A tyrosine at the end of a helix marks the largely helical site examined here, on a HEPN domain-containing protein from Aestuariivivens. All structures and binding effects below are computed estimates, which only experiment could confirm.

Target sequence: MKNQSTQLFEKAFKNLTEANKELYRPEEDIIAYSICKNSQMAIMNFLKGYLSKRGVNPDAYKTIDQLFDKCKTLNKNFEKIDLSNLNCTNHEMDSRYCHEVSKINTCFATANNLYAFLKDEKELTS

Starting minibinder: SRQRFFVAAFDLQRAYGRALREKGASEEELEEVATELWFLMLEVSEEEYEEFLRAVKRLAEEARR

The two are predicted to dock like this:
């Protein structure tokens, strides 16, 4: 049976995989909301996975900002991660707001950067 | 920065995929190529960013010929 941290990290990577698949579809078929939603879900699940690994109940936190603030208290190296450029940060997470490919790329790139950070910190392996 | 690397790399990968599609690549082939490039991007070190971006740009340019 996998522990919660491992399950959350696997779910986060699955979110990245889904965003990647959508990003490379023909432009007329791309659902921009799906890419940004999956990228934000990946970020949330990575942060929750880290909290779980450190013995913190991730369900105590509801937003990316809350999760990230808690992660920074546990490991100051999280200060190297910039989440302020998520292009879909307003309440309207529909395709209209995230139409531009550059904004979609930034959202997905942010999620990939967090993955790479956790990998570099050896947090994704047991 | 790594985030800027990913943004640039994704743009080039999309251009490469677009060129391959125009040359008749199937959706299955496009997904396979995109996934393989994505996995490579995840392993590129900072010292290799510019070389990697140059390589993908060349792939996209050659595919458009």

The 65-residue binder presented its first two helices to the site, which included that tyrosine, Tyr24. Each mutant was made from the current lead, initially the starting design, and compared with it. Changes always refer to the binder.

The first mutant combined R14W and T35A. In helix 1, Arg14 had packed against target Leu23 and Tyr24 and formed a salt bridge with target Glu27; in helix 2, Thr35 had only grazed target Asn20. Upon these changes, the complex was predicted to form less readily. Trp14 hydrogen-bonded to the target's Leu23 backbone and packed against Leu23, Ile30, Val101, Ile104 and Asn105, while Ala35 remained peripheral. The added packing may not have repaid the lost charge pair.

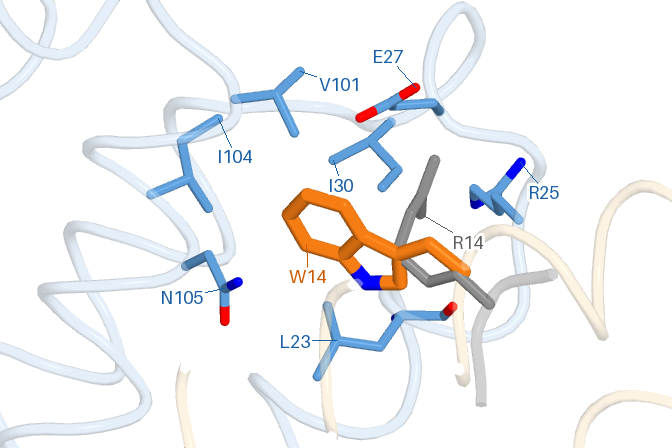
R14W near target Leu23, Glu27, Ile30 and Val101, with the old side chain gray, the new one orange and target residues blue. In every panel, a dashed line is a polar contact in that particular model; the text counts only contacts that most of the models share.

R2K and F6Q altered the start of helix 1, where Arg2 had contacted target Ala116 and paired with Asp120, and Phe6 had lain against target Ala109, Asn112 and Asn113. Following these changes, predicted binding was far weaker. Neither new residue could be placed reliably. Replacing a flat hydrophobic ring with a flexible amide may have removed an anchor, although Lys2 could also have contributed.

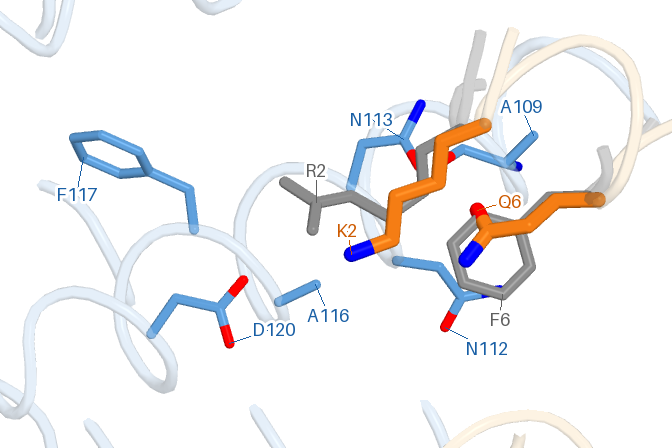
F6Q and R2K beside target Ala109, Asn112, Asn113, Ala116 and Asp120.

E27W and T35N replaced helix 2 residues that had only brushed target Pro26 and Asn20, respectively. With both, the modelled binder held the target about as firmly. Trp27 packed against target Arg25 and Pro26, and Asn35 hydrogen-bonded to target Asn20. These contacts at the rim apparently added little, and the changes were not kept.

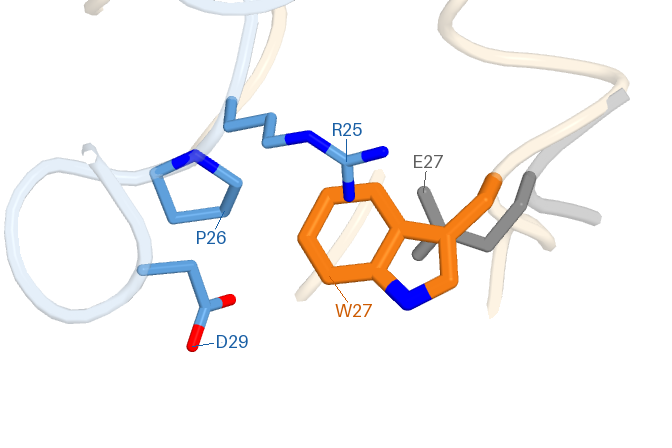
E27W beside target Arg25, Pro26 and Asp29.

D11K reversed the charge of a helix 1 residue that had hydrogen-bonded to target Asn105. The prediction was essentially no change in binding. Lys11 scarcely reached that asparagine, suggesting that the bond was dispensable. Asp11 stayed in the lead.

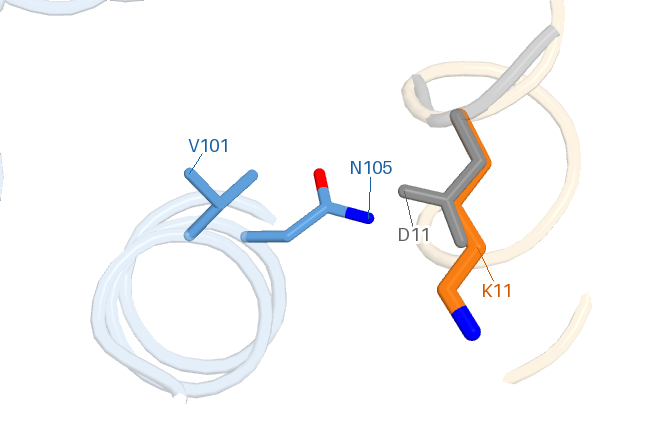
D11K near target Val101 and Asn105.

W38Y and E43K both lay in helix 2. Trp38 had packed against target Phe13, Leu16, Thr17, Asn20 and Phe108 and hydrogen-bonded to Asn112, while Glu43 had paired with target Lys119. Upon mutation, the modelled complex formed less readily. Tyr38 kept the hydrogen bond but no longer reached target Phe13, Leu16 or Thr17, and Lys43 made no stable contact. The smaller ring, the lost salt bridge or both could account for this.

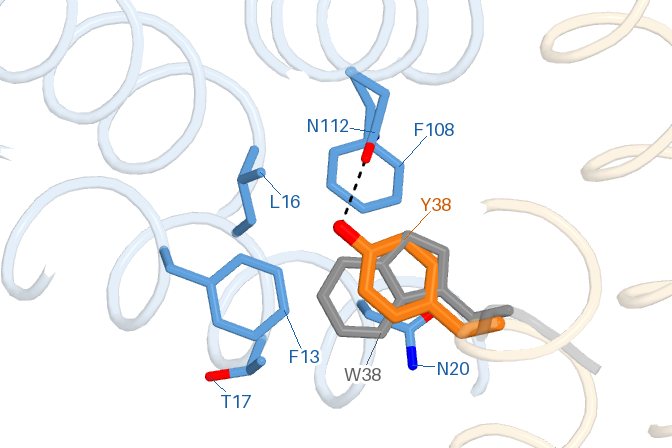
W38Y among target Phe13, Leu16, Thr17, Asn20, Phe108 and Asn112.

F6Y and T35I changed the ring lying on target Ala109, Asn112 and Asn113 and the threonine bordering target Asn20. Following this pair, the binder was expected to bind about as strongly as before. Tyr6 preserved the ring's contacts, Ile35 stayed marginal, and binder Leu42 gained contact with target Asn112. The added hydroxyl seemed to be accommodated here, but the lead was unchanged.

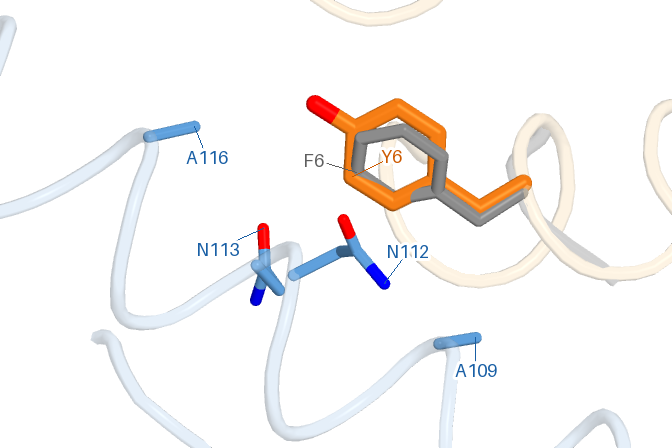
F6Y against target Ala109, Asn112, Asn113 and Ala116.

Q13R and A34N, in helices 1 and 2, replaced residues that had both packed against target Tyr24, Gln13 also hydrogen-bonding to it. With these changes, the binder was predicted to hold the target more firmly, and this mutant became the current lead. Arg13 hydrogen-bonded to target Asn20 instead, while Asn34 stayed against the tyrosine. Binder Leu42 gained contact with target Asn112, and binder Arg14 left target Leu23. Longer polar side chains may suit the surface around the target's asparagine, though neither change was tested alone.

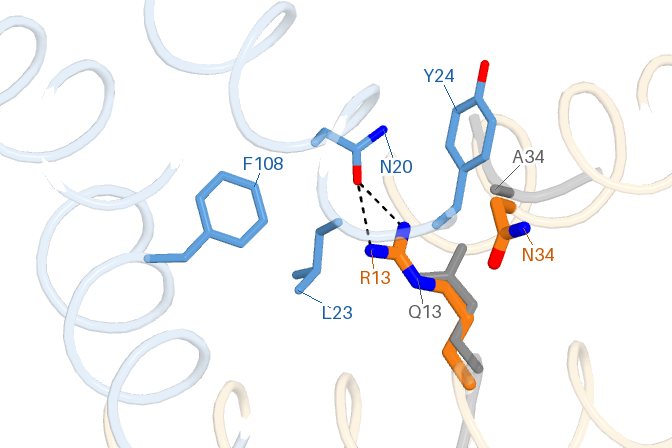
Q13R and A34N near target Asn20, Leu23, Tyr24 and Phe108.

V7Y and N34V followed. Val7, in helix 1, had lightly touched target Asn105, Thr106 and Ala109, and Asn34 had rested on target Tyr24. The computed result was a worse binder. Tyr7 packed against target Asn105, Val34 still met the tyrosine, and binder Thr35 gained a hydrogen bond to target Asn20. The contacts did not explain the decline.

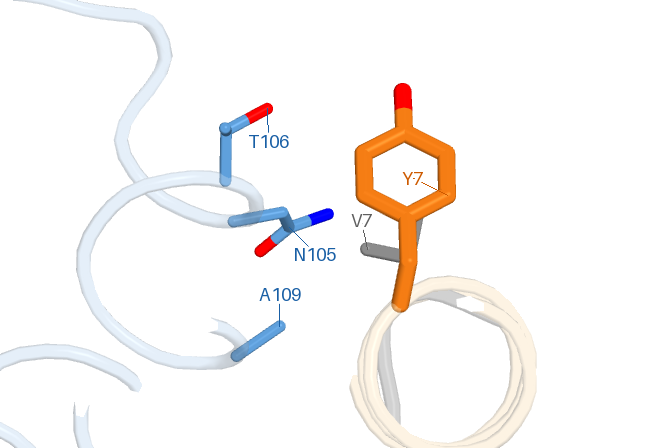
V7Y beside target Asn105, Thr106 and Ala109.

F6Y was next paired with V33T. Phe6 had covered target Ala109, Asn112 and Asn113, whereas Val33, in helix 2, had no stable target contact. Upon these changes, the complex was expected to form less readily. Tyr6 kept the same partners and Thr33 gained none. Since Tyr6 had been tolerated earlier, the cost may have come from Thr33 or from the different lead.

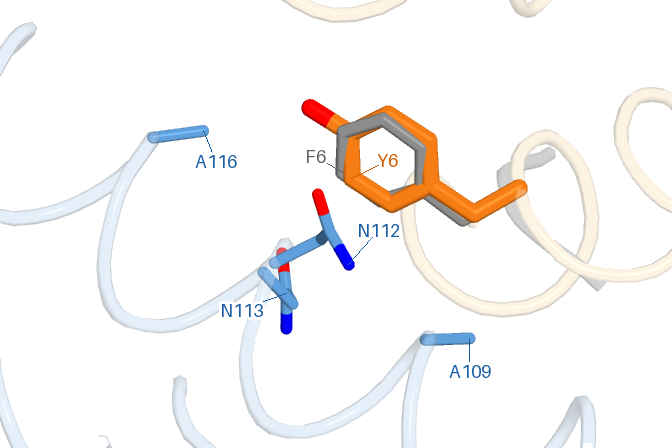
F6Y with target Ala109, Asn112, Asn113 and Ala116.

Q3M and Y49R replaced a helix 1 glutamine hydrogen-bonded to target Thr110 and a helix 3 tyrosine with no lasting target contact. Following these changes, modelled binding was stronger, and both entered the current lead. Met3 packed against target Ala109, Thr110 and Asn113, and binder Arg14 gained packing against target Glu27. Methionine plausibly extended the nonpolar cover provided by binder Phe6. Arg49 stayed off the interface, but an indirect contribution could not be excluded.

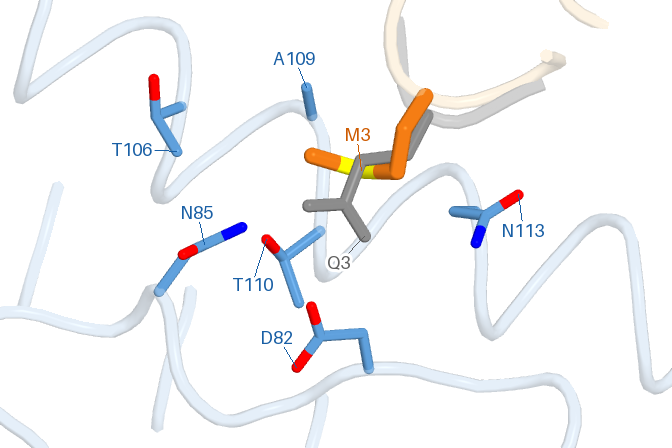
Q3M near target Thr106, Ala109, Thr110 and Asn113.

R18K shortened a helix 1 side chain that had formed a salt bridge with target Glu27. With lysine there, the predicted hold on the target was about as firm. Lys18 made no persistent contact, so this bridge probably contributed little, as is common for solvent-exposed charge pairs. The lead retained Arg18.

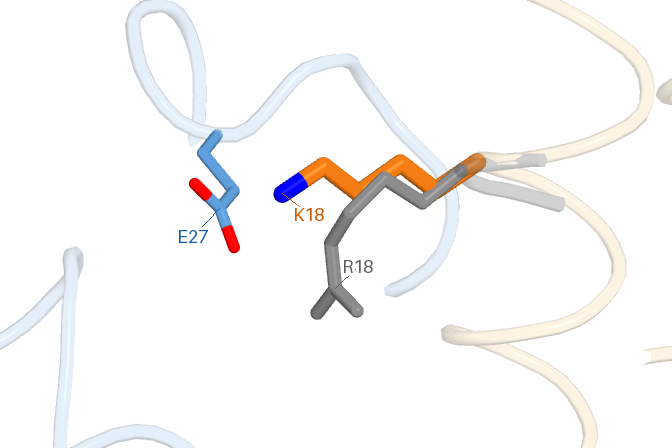
R18K near target Glu27.

F6S and D11T exchanged the ring on target Ala109, Asn112 and Asn113 and the aspartate bonded to target Asn105. The model indicated a much worse binder. Ser6 touched target Ala109 and hydrogen-bonded to Asn113, while Thr11 hardly reached Asn105. Binder Met3 and Leu42 also lost contact with target Asn113 and Phe13, respectively. Because D11K had been neutral, removal of the ring was the likelier cause.

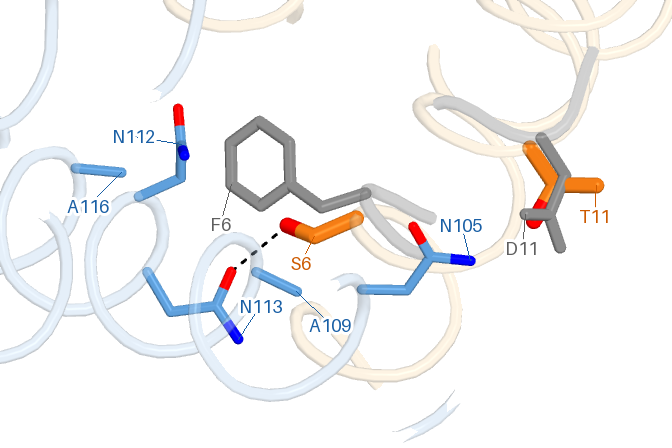
F6S and D11T beside target Asn105, Ala109, Asn112 and Asn113.

F39Y added a hydroxyl to a helix 2 ring that, in the current lead, only skimmed target Phe13. Upon this change, the computed complex formed about as readily. Tyr39 packed against that phenylalanine, but either ring appeared adequate at this edge, and Phe39 was retained.

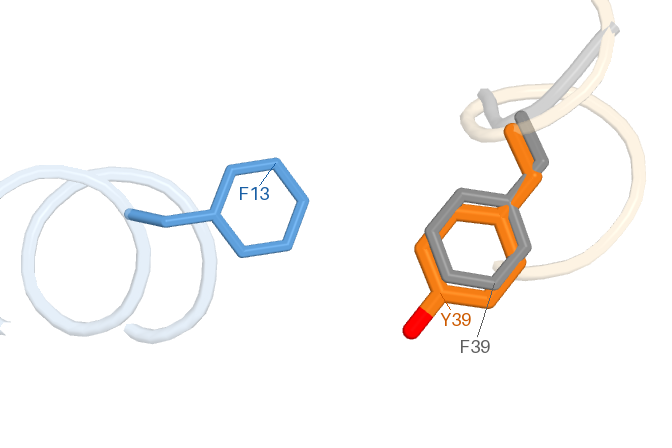
F39Y beside target Phe13.

F6L and R13H replaced the ring against target Ala109, Asn112 and Asn113 and the arginine bonded to target Asn20. Following these changes, binding was predicted to be far weaker. Leu6 touched the same residues, while His13 packed against and hydrogen-bonded to target Tyr24. Binder Arg14 shifted its contacts, and binder Glu31 and Leu42 lost packing on target Tyr24 and Phe13, respectively. Branched leucine may fit less closely than a flat ring, and losing the bond to target Asn20 may have added to the cost.

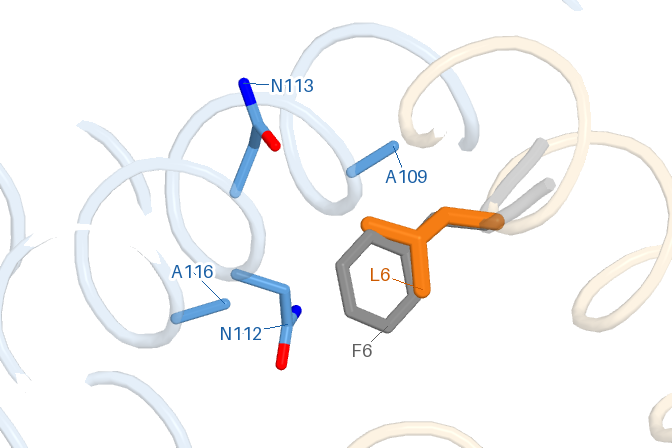
F6L against target Ala109, Asn112, Asn113 and Ala116.

F6Q was then combined with E31Y. Phe6 had spanned target Ala109, Asn112 and Asn113, and Glu31, in helix 2, had both packed against and hydrogen-bonded to target Tyr24. With this pair, the modelled binder held the target far less firmly. Gln6 reached only target Ala109, and binder Met3 lost target Asn113. Tyr31 packed against target Lys21 and Tyr24 without the hydrogen bond. The result again suggested a need for an aromatic ring at binder position 6.

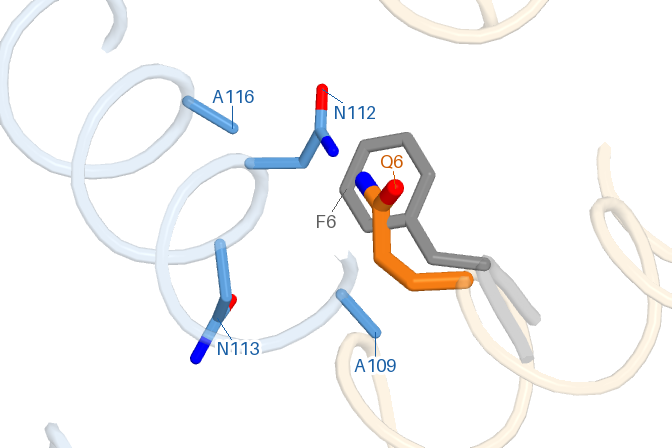
F6Q near target Ala109, Asn112, Asn113 and Ala116.

G17L added a side chain in helix 1, where glycine had made no stable target contact. The prediction was a better binder, and it became the current lead. Leu17 packed against target Tyr24. Binder Glu27 gained a hydrogen bond to that tyrosine and binder Asn34 one to the target's Asn20 backbone, although binder Leu42 left target Asn112. Leucine probably filled a gap beside the ring, and it also favors helix formation more than glycine does.

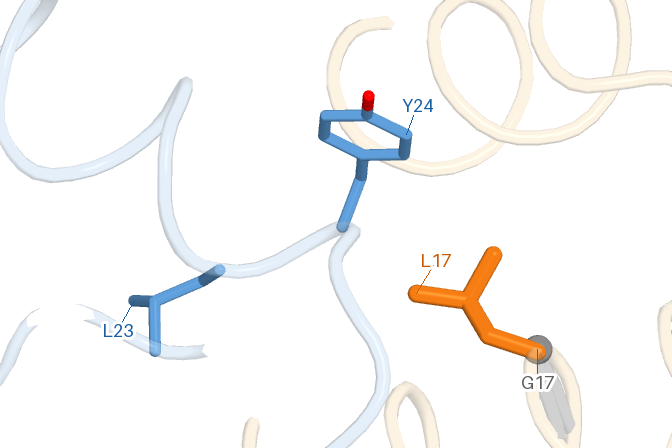
G17L beside target Leu23 and Tyr24.

This mutant was the best overall. It carried Q3M, Q13R, G17L, A34N and Y49R, had a confidently modelled interface, and was predicted to bind far better than the starting design.

Final sequence: SRMRFFVAAFDLRRAYLRALREKGASEEELEEVNTELWFLMLEVSEEEREEFLRAVKRLAEEARR

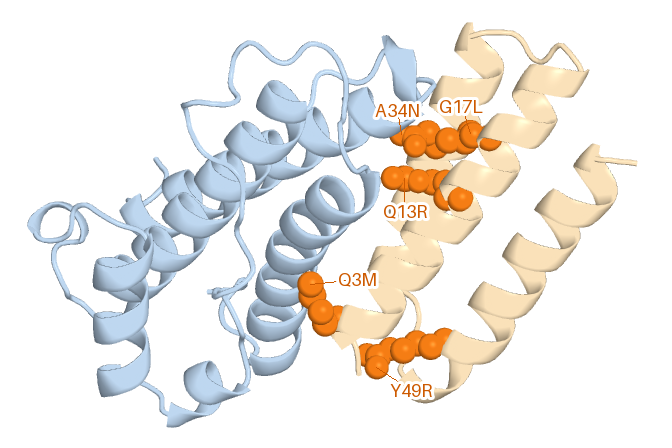
The final complex, with the target pale blue, the binder pale orange and side chains that differ from the start as orange spheres.

The predictions favor a binder that surrounds target Tyr24, with a hydrophobic leucine at binder position 17 and polar partners at 27, 31 and 34. They also favor arginines at 13 and 14, reaching target Asn20 and the Leu23 to Glu27 stretch. Over target Ala109, Asn112 and Asn113, the preferred arrangement is phenylalanine at binder position 6, flanked by Met3 and Phe10. Binder Trp38 and Leu42 cover the hydrophobic patch around target Phe13, while binder Arg2 and Glu43 complement target Asp120 and Lys119.

The clearest thing to avoid is a nonaromatic residue at binder position 6, since every such mutant was predicted to bind far more weakly, although each carried a second change. Shrinking binder Trp38, reversing the charge at 43 and placing bulky rings at 7 or 14 also appear unfavorable, with the same caveat. The substitutions D11K, R18K and F39Y made little predicted difference, and extra contacts at the rim did not by themselves improve a design.